# Editing an antibody Fv against a bacterial PIG-L family deacetylase

Target, the PIG-L family deacetylase: MKILCVIAHPDDETLGCGGTMVRLVAEGHPVRVLLALRRSDPRGVEYWGTILQDFHRAAEVIGFEPVVSQPMVEERVADAGVRELHDVVLPHVEWADTVLTHWPGDVHQVHRTVARSVEIATRPFRRRRNVYSFEVPTSTDQAFGPAFVPHMYVVLEEEQAEVKVEAMGCYSTESAPGRTPEDLRRRMQVRGAEIGVRYAETFAVQRQFM

Starting Fv, with heavy (HC) and light (LC) chains each numbered sequentially: VH: QVQLQQSGPGLVKPSGTLSLTCAVSGASIEDFQVWSWVRQSPGRGLEWIGGIVDPESKFYSPSLKSRVTMSVDQPKNQFSLHLTSVTAADTAVYYCARSEFKRHYWGQGTLVTVSS VL: DIQLTQSPSSLSVSVGDRVTITCRASQAIYRLLAWYQQKPGKAPKLLLYAANKLQSGVPSRFSGSGSGTDFTLTISSLQPEDFATYYCQHSGPLHFFGGGTKVEIK

The two are predicted to dock like this:
């Protein structure tokens, strides 16, 4: 099964589905993570090379194939509309059997635009694909609504959960409340407890076919 | 499959500029990855010189940063190394490499001798 | 700067021996460590990446362990083709190499 994860920013893939990707790779599934957006603010431009290397390091730790689109879409353009992002995303969706992406109700506008681009690119008149939304701590959970509600649980072994935490260490992110190693473990444990296991990651089902 | 083919002069005069080119086939230089130069001098180990993540993002070893530049020629699918003000200490076998995620490829190596 | 210290610098060993090579990082590098094999006159060959993941086509007698600062490369039963120099490398922003470990016939 070919898995495509479509993200707005480096680290979203690890925060949202890092443990799931560790498991899928171990089970022999090809996993690609598509980064189609680049930041155009002064700080994002200054640290772009470092951010790209962090993305590639997380890819080595988790085992996903990092894909940086050509061309990339500037974040400012994606804030104004979905068309340019959709056109970049579509060829990569054509490779995939299953697509993982952002929750469409996320507080971050660019996360919503990525989700919308995937929604359009996965319209079933082309080909039926499973589509699941992940949640990003301190983003998805900060929207007024509609709230993320888990439909699908991916059970994780302890090692898989710890690899996600280690992969977050690749990123030069502030150790803010909600994203510390203990916070990430706690979130996986809360989701696991909902179904009587120790660790889980959760997804909202956008499309599923049998 | 990806192949890296090196070219450039093997003899450079002291205080001159060492210039090497790596031609990529089987992949686009723009697809992604860290495109690197590494050298190995006699009696010393491997030394990373620098790498290109994309045409705007280049990283150089701190010890060489003042003398090294790298460039990409997208139409030719090539990347290049330039090392200025060379001395005998820069005599080494130079390799280009693609060094990321499961796919690590090396050029054939080029011995560059710095001599009068 | 991250410094990688390999030990030992050389080994004299026999075919069939278990070989262990260590690499220590001057600061934590998580699992961002690769191992290379190099034979004279050849480009280095990747053996392991992300500390313990075996590169395609590399025999299973090679294994790696470690996270953080202390890493090992193990050859469970040395074969004649394994006499070579081995390097660790940090795959961070600056891709520093260790000093190398020469494995030679006793």
């Amino acid at each position: 099964m070919k898995i495509l994860c479509v993200i707005a920013h480096p680290d979203d893939e690890t925060l949202g589905c890092g443990g799931t990707m560790v498991r899928l790779v171990a089970e022999g599934h090809p996993v690609r993570v598509l980064l189609a957006l680049r930041r155009s603010d002064p700080r994002g431009v200054e640290y772009w090379g470092t951010i790209l290397q962090d993305f590639h390091r997380a890819a080595e730790v988790i085992g996903f194939e990092p894909v940086v689109s050509q061309p990339m879409v500037e974040e400012r353009v994606a804030d104004a509309g979905v068309r340019e992002l959709h056109d970049v995303v579509l060829p990569h969706v054509e490779w995939a059997d299953t697509v993982l992406t952002h929750w469409p109700g996320d507080v971050h506008q660019v996360h919503r635009t990525v989700a919308r681009s995937v929604e359009i690119a996965t319209r079933p008149f082309r080909r039926r694909r499973n589509v699941y939304s992940f949640e990003v701590p301190t983003s998805t959970d900060q929207a007024f609504g509609p709230a993320f509600v888990p439909h699908m649980y991916v059970v994780l072994e302890e090692e898989q959960a710890e690899v996600k935490v280690e992969a977050m260490g690749c990123y030069s992110t502030e150790s803010a409340p909600g994203r510390t190693p203990e916070d990430l473990r706690r979130r996986m444990q809360v989701r696991g407890a909902e179904i009587g296991v120790r660790y889980a990651e959760t997804f909202a089902v956008q499309r599923q076919f049998m | 499959q990806v192949q890296l083919q090196q070219s450039g002069p093997g003899l450079v005069k002291p205080s001159g500029t060492l210039s090497l080119t790596c031609a990529v086939s089987g992949a686009s230089i723009e697809d992604f990855q860290v495109w690197s130069w590494v050298r190995q001098s006699p009696g010393r180990g491997l030394e990373w010189i620098g790498g290109i993540v994309d045409p705007e993002s280049k990283f150089y070893s701190p010890s060489l940063k003042s003398r090294v530049t790298m460039s990409v020629d997208q139409p030719k699918n090539q990347f290049s190394l330039h090392l200025t003000s060379v001395t005998a200490a820069d005599t080494a076998v130079y390799y280009c490499a693609r060094s990321e995620f499961k796919r690590h490829y090396w050029g054939q190596g080029t011995l560059v001798t710095v001599s009068s | 700067d991250i410094q990688l210290t390999q030990s030992p610098s050389s080994l004299s060993v026999s075919v069939g021996d278990r070989v262990t090579i260590t690499c220590r990082a001057s600061q934590a590098i998580y699992r961002l460590l690769a191992w290379y094999q190099q034979k004279p006159g050849k480009a280095p060959k990747l053996l392991l990446y992300a500390a313990n993941k075996l590169q395609s086509g590399v025999p299973s007698r090679f294994s790696g362990s470690g996270s953080g600062t202390d890493f090992t490369l193990t050859i469970s039963s040395l074969q004649p083709e394994d006499f070579a120099t081995y390097y660790c490398q940090h795959s961070g922003p600056l891709h520093f190499f260790g000093g190398g470990t020469k494995v030679e016939i006793k």

All structures and binding outcomes here are computed predictions, not assay results.

## Variant 1

Q: Is LC S91Q predicted to make the Fv a weaker binder?

A: Yes, weaker. In the parent, here the starting Fv, S91 of CDR-L3 hydrogen-bonds to E60 on a target helix. Glutamine can also donate hydrogen bonds, but the variant has no reliable pose to show what it does. The edit is dropped.

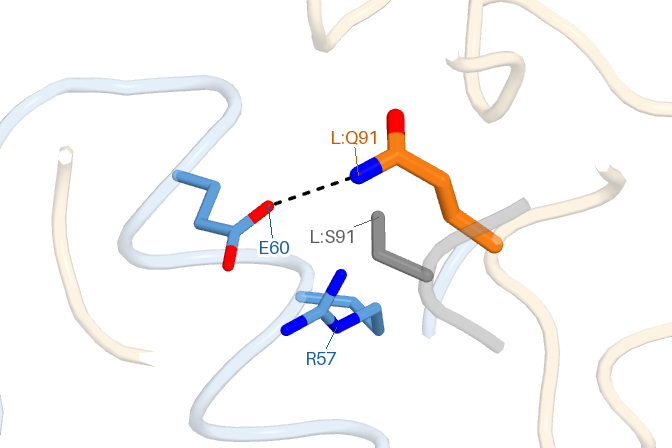
LC S91Q near target R57 and E60, with the old side chain gray, the new one orange and the target's residues blue. Dashes in these pictures mark polar contacts in a single prediction; only those that persist from model to model count as bonds in the text.

## Variant 2

Q: Is the Fv expected to bind better with HC D31L + LC A50V?

A: Yes, better. LC A50, in CDR-L2, only grazes target E60, whereas the larger valine rests against both E60 and V61. HC position 31, in CDR-H1, has no consistent contact before or after. The added nonpolar contact may help, but neither edit is tested alone. Both enter the new parent.

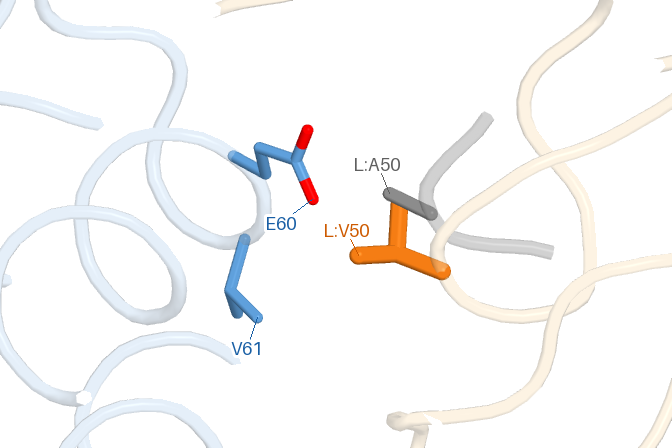
LC A50V beside target E60 and V61.

## Variant 3

Q: Say whether HC F59H is predicted to raise binding.

A: It doesn't; it lowers it. F59, in CDR-H2, lies against target G49, T50 and Q53. The small glycine leaves room for a flat ring, and the more polar histidine may cover this patch less well, though its pose is uncertain. The parent stays.

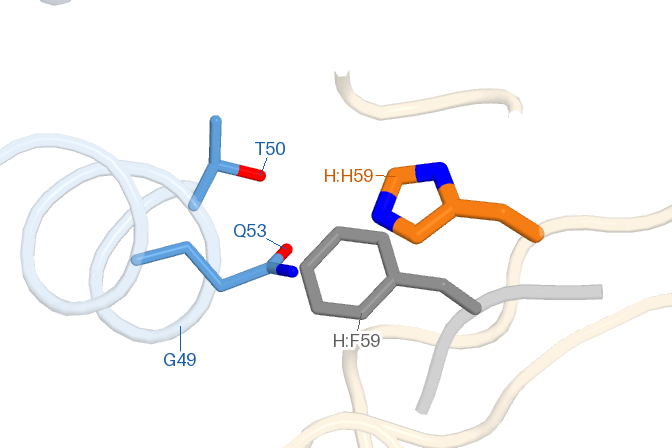
HC F59H near target G49, T50 and Q53.

## Variant 4

Q: Does HC F101R make the Fv a weaker binder in the predictions?

A: Yes, much weaker. F101, in CDR-H3, covers target A59, G63, F64, E65 and P66, where a helix gives way to a loop and strand. No dependable pose emerges with arginine. Despite the nearby glutamates, the site seems to suit a nonpolar ring better than a flexible, charged chain. F101 stays.

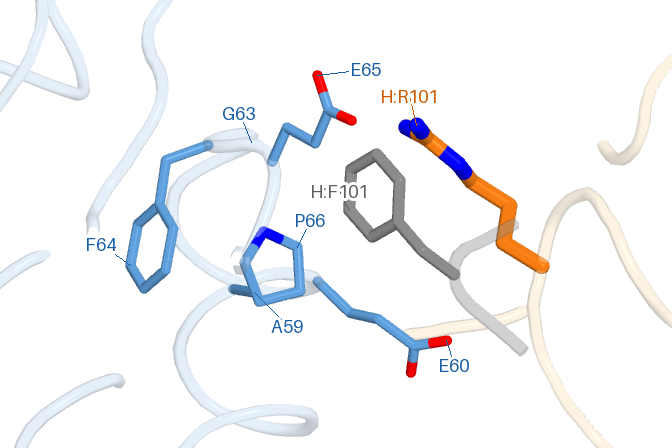
HC F101R, laid onto the parent's pose, with target A59, E60, G63, F64, E65 and P66.

## Variant 5

Q: Is the Fv predicted to bind better with LC S91R?

A: Yes, better. In this parent, S91 hydrogen-bonds through its backbone to target R57. Arginine instead forms a salt bridge with target E60, while LC H95 loses a hydrogen bond to target Q53. Since neutral glutamine fares poorly here, the positive charge probably matters more than length alone. R91 is carried forward.

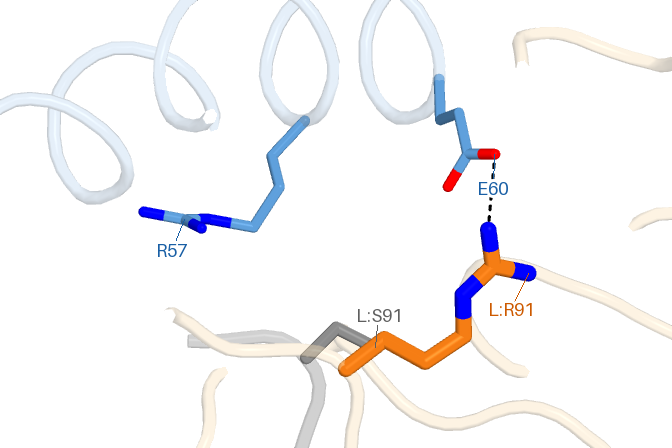
LC S91R with target R57 and E60.

## Variant 6

Q: Say whether HC F32N + LC P93A is expected to raise binding.

A: It doesn't; predicted binding is about flat. HC N32, in CDR-H1, keeps the backbone hydrogen bond to target H56 and the contact with V68, but gives up phenylalanine's contacts with L52, Q70 and M72. In CDR-L3, P93 leans on target R57, while alanine only brushes Q53 and R57. The contacts don't explain why these losses cost so little. Neither edit is kept.

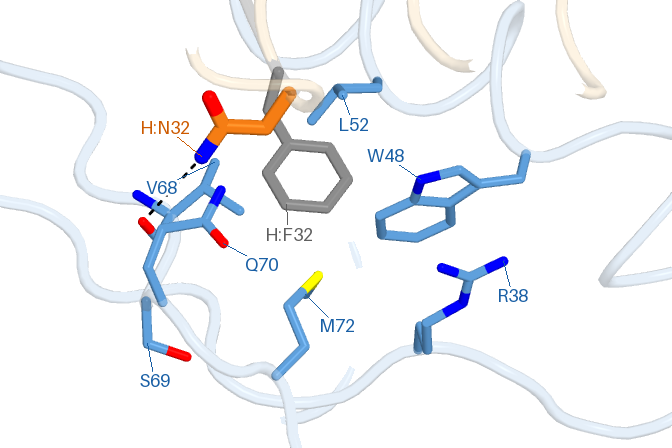
HC F32N among target residues including W48, L52, V68, Q70 and M72.

## Variant 7

Q: Is HC F59Q + HC F101W predicted to weaken the binder?

A: Yes, greatly. Q59 only skims target T50 and Q53, where phenylalanine sits against G49 and Q53. W101 touches target E60 and bonds to it through the backbone, but loses A59 and the stretch from G63 to P66.

LC Y30 gains contact with target E166 and LC R31 a salt bridge with E159, while HC S57 loses its hydrogen bond to the target G49 backbone. This suggests a shifted pose, perhaps because tryptophan is too bulky, though either edit could be responsible. The parent stays.

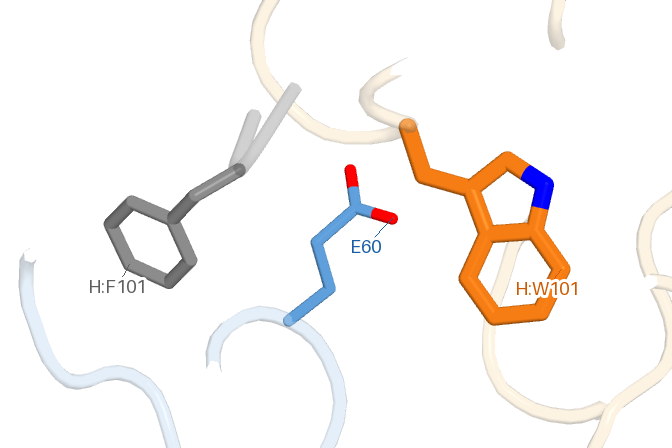
HC F101W beside target E60, with the parent laid onto the variant's pose.

## Variant 8

Q: Does the modelled Fv bind better with LC V50N + LC R91Y?

A: No, much worse. The edits replace the valine that meets target E60 and V61 with a polar residue, and remove the charge that pairs with E60. Either loss could matter, and no trustworthy pose is found. Both edits are dropped.

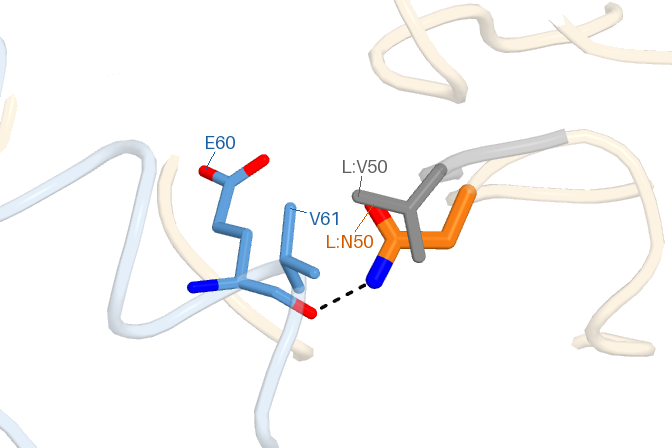
LC V50N near target E60 and V61.

## Variant 9

Q: Say whether HC F32N + HC V34I raises predicted binding.

A: It does. In CDR-H1, N32 trades phenylalanine's contacts with target L52, H56, Q70 and M72 for contact and a hydrogen bond with W48, while keeping V68. The longer I34 settles against target Q53, which valine hardly reaches. HC L31 gains a backbone hydrogen bond to target Q70, while HC V53 loses target Q53 and HC S57 its bond to the target G49 backbone.

F32N brings no net gain alongside LC P93A, so the benefit may come from I34 or from the pairing. Both edits are carried forward.

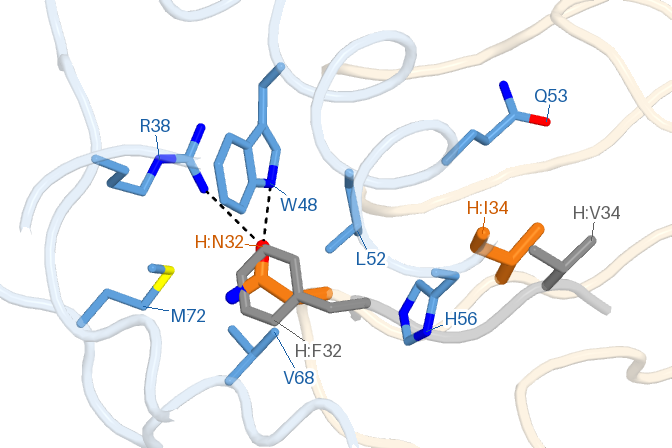
HC F32N + HC V34I with target residues including W48, L52, Q53, H56 and V68.

## Variant 10

Q: Is HC W35Q expected to make the Fv a weaker binder?

A: No, a stronger one. Neither residue at this CDR-H1 position holds a steady target contact, but the neighbors change. HC L31 now lies against target V68 and Q70, losing its hydrogen bond to Q70, and HC N32 leaves target W48 and gains V67. Removing the bulky ring may let the loop settle along the target's strand. Q35 joins the parent.

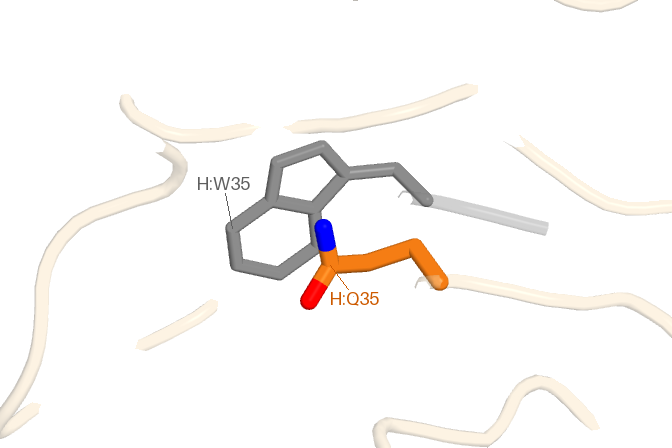
HC W35Q, with no target residue close enough to be drawn.

## Variant 11

Q: Is the Fv predicted to bind better with HC E30D?

A: Yes, better. Both acids, at this CDR-H1 position, touch target Q70. With the shorter aspartate, HC L31 leaves Q70, reaches target L52 and makes a backbone hydrogen bond to H56, while HC N32 loses target V67. The charge is unchanged, so the gain plausibly comes from better seating of the loop. D30 is kept.

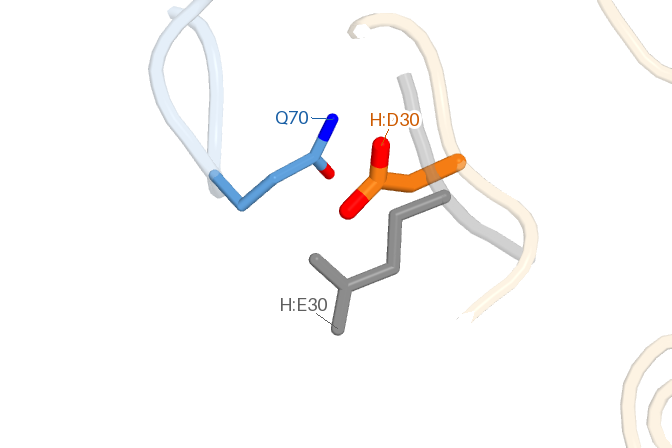
HC E30D beside target Q70.

## Variant 12

Q: Say whether LC L32W + LC V50K is predicted to raise binding.

A: It doesn't; it lowers it sharply. In CDR-L1, W32 keeps leucine's contact with target C170 but swaps R57 for V61. K50 touches target V61 and hydrogen-bonds to its backbone, but loses E60. LC K53 loses its bonds to the target E60 and V61 backbone, and LC R31 no longer lies against target E166. The two larger side chains may crowd this area. The parent stays.

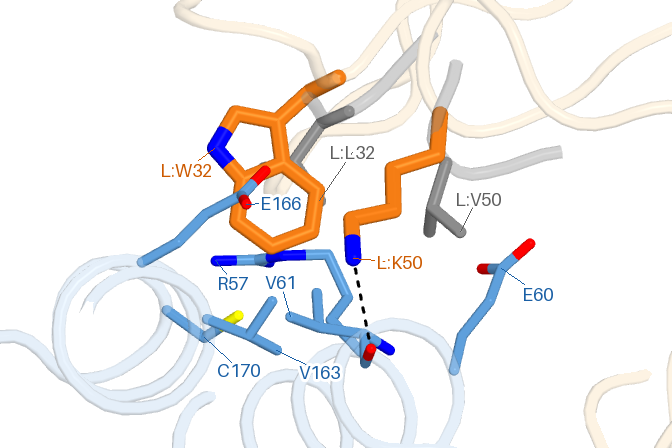
LC L32W + LC V50K with target R57, E60, V61, V163, E166 and C170.

## Variant 13

Q: Is LC Y30W + LC G92K expected to weaken the binder?

A: Yes, it weakens it. W30, in CDR-L1, meets target E166 more fully than tyrosine does. K92, in CDR-L3, touches target R57 and C170 and hydrogen-bonds to the G169 and C170 backbone, but lacks glycine's backbone bond to R57. LC L32 and LC P93 both lose target R57, and HC V53 loses target G49. The new contacts seem to displace more useful ones. Neither edit is kept.

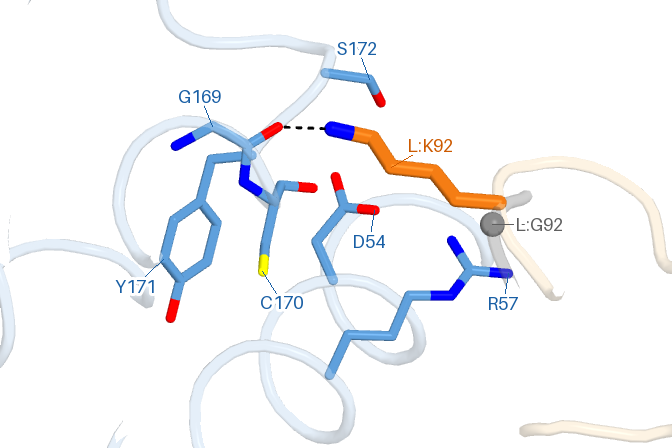
LC G92K near target D54, R57, G169, C170, Y171 and S172.

## Variant 14

Q: Does the Fv bind better with LC R31K in the predictions?

A: No, about the same. R31, in CDR-L1, lies against target E166 and forms a salt bridge with it. Lysine keeps the contact and the positive charge without the bridge, which suggests that exact pairing is dispensable. The parent retains R31.

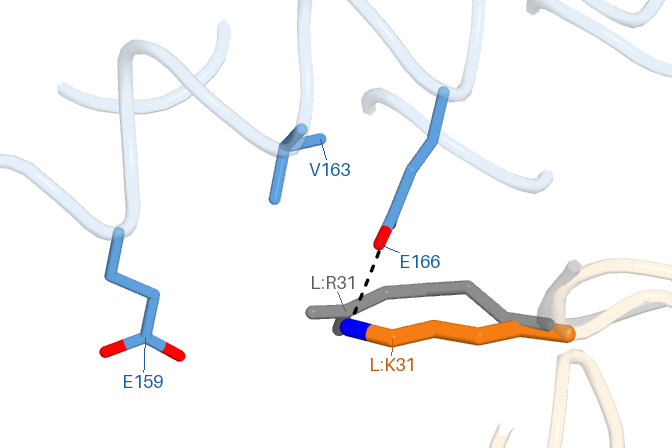
LC R31K with target E159, V163 and E166.

## Variant 15

Q: Say whether HC H104D + LC V50A is expected to raise binding.

A: It doesn't; predicted binding is roughly level. HC H104, in CDR-H3, only grazes target E60, and aspartate has no steady contact. LC A50 keeps target E60 but loses V61, and LC K53 loses its bonds to the backbone of both. LC L32 picks up target V61 and LC Y30 target E166, perhaps compensating. Valine therefore looks nonessential in this setting. The parent stays.

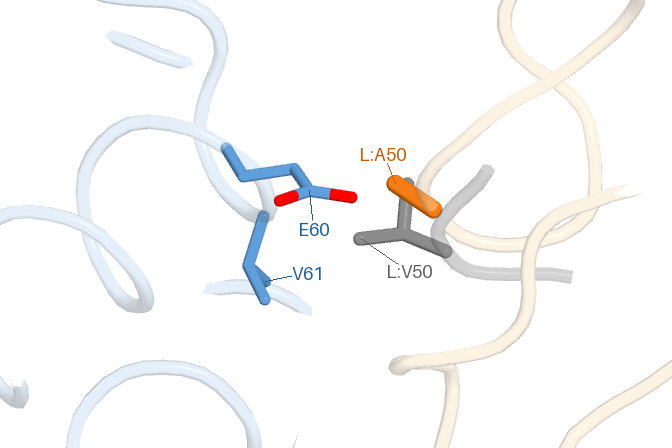
LC V50A beside target E60 and V61.

## What this target wants from a binder

The best design is variant 11, which has a confidently modelled interface and is predicted to bind far better than the starting Fv: VH: QVQLQQSGPGLVKPSGTLSLTCAVSGASIDLNQIQSWVRQSPGRGLEWIGGIVDPESKFYSPSLKSRVTMSVDQPKNQFSLHLTSVTAADTAVYYCARSEFKRHYWGQGTLVTVSS VL: DIQLTQSPSSLSVSVGDRVTITCRASQAIYRLLAWYQQKPGKAPKLLLYVANKLQSGVPSRFSGSGSGTDFTLTISSLQPEDFATYYCQHRGPLHFFGGGTKVEIK

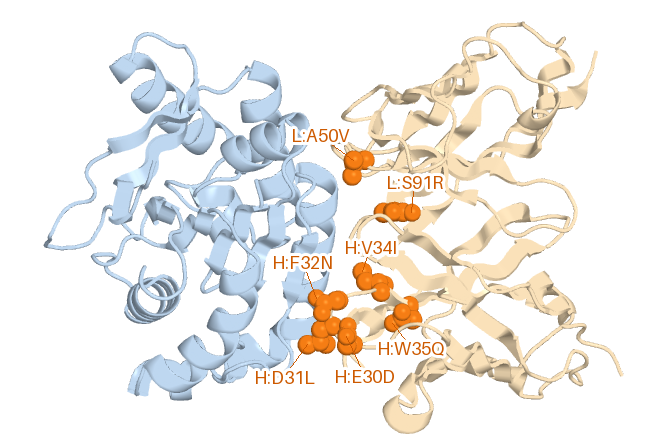
The final complex, with the target pale blue, the binder pale orange and side chains that differ from the start as orange spheres.

On the heavy chain, the predictions favor phenylalanine at 101, against target F64, E65 and P66, and at 59, against target Q53. In CDR-H1 they favor D30 beside target Q70, nonpolar L31 against L52, V68 and M72, polar N32 bonded to the V68 backbone, and I34 against H56. Glutamine is preferred to tryptophan at HC 35, apparently through its effect on the loop. HC V53 and D54, never varied, add contact with target G49 and L52 and polar bonds to R38 and W48.

On the light chain, they favor arginine at 91 to pair with target E60, and a small nonpolar residue at 50, next to K53, which bonds to the target E60 and V61 backbone. L32, G92 and P93 hold target R57, and either arginine or lysine serves at 31, facing target E166.

The predictions disfavor glutamine at LC 91, histidine at HC 59 and arginine at HC 101. Polar or bulkier replacements at LC 50 and enlargements at LC 30, 32 and 92 also call for caution, though these are seen only in paired edits. New contacts count for little when they displace existing ones around target R57, E60 and V61.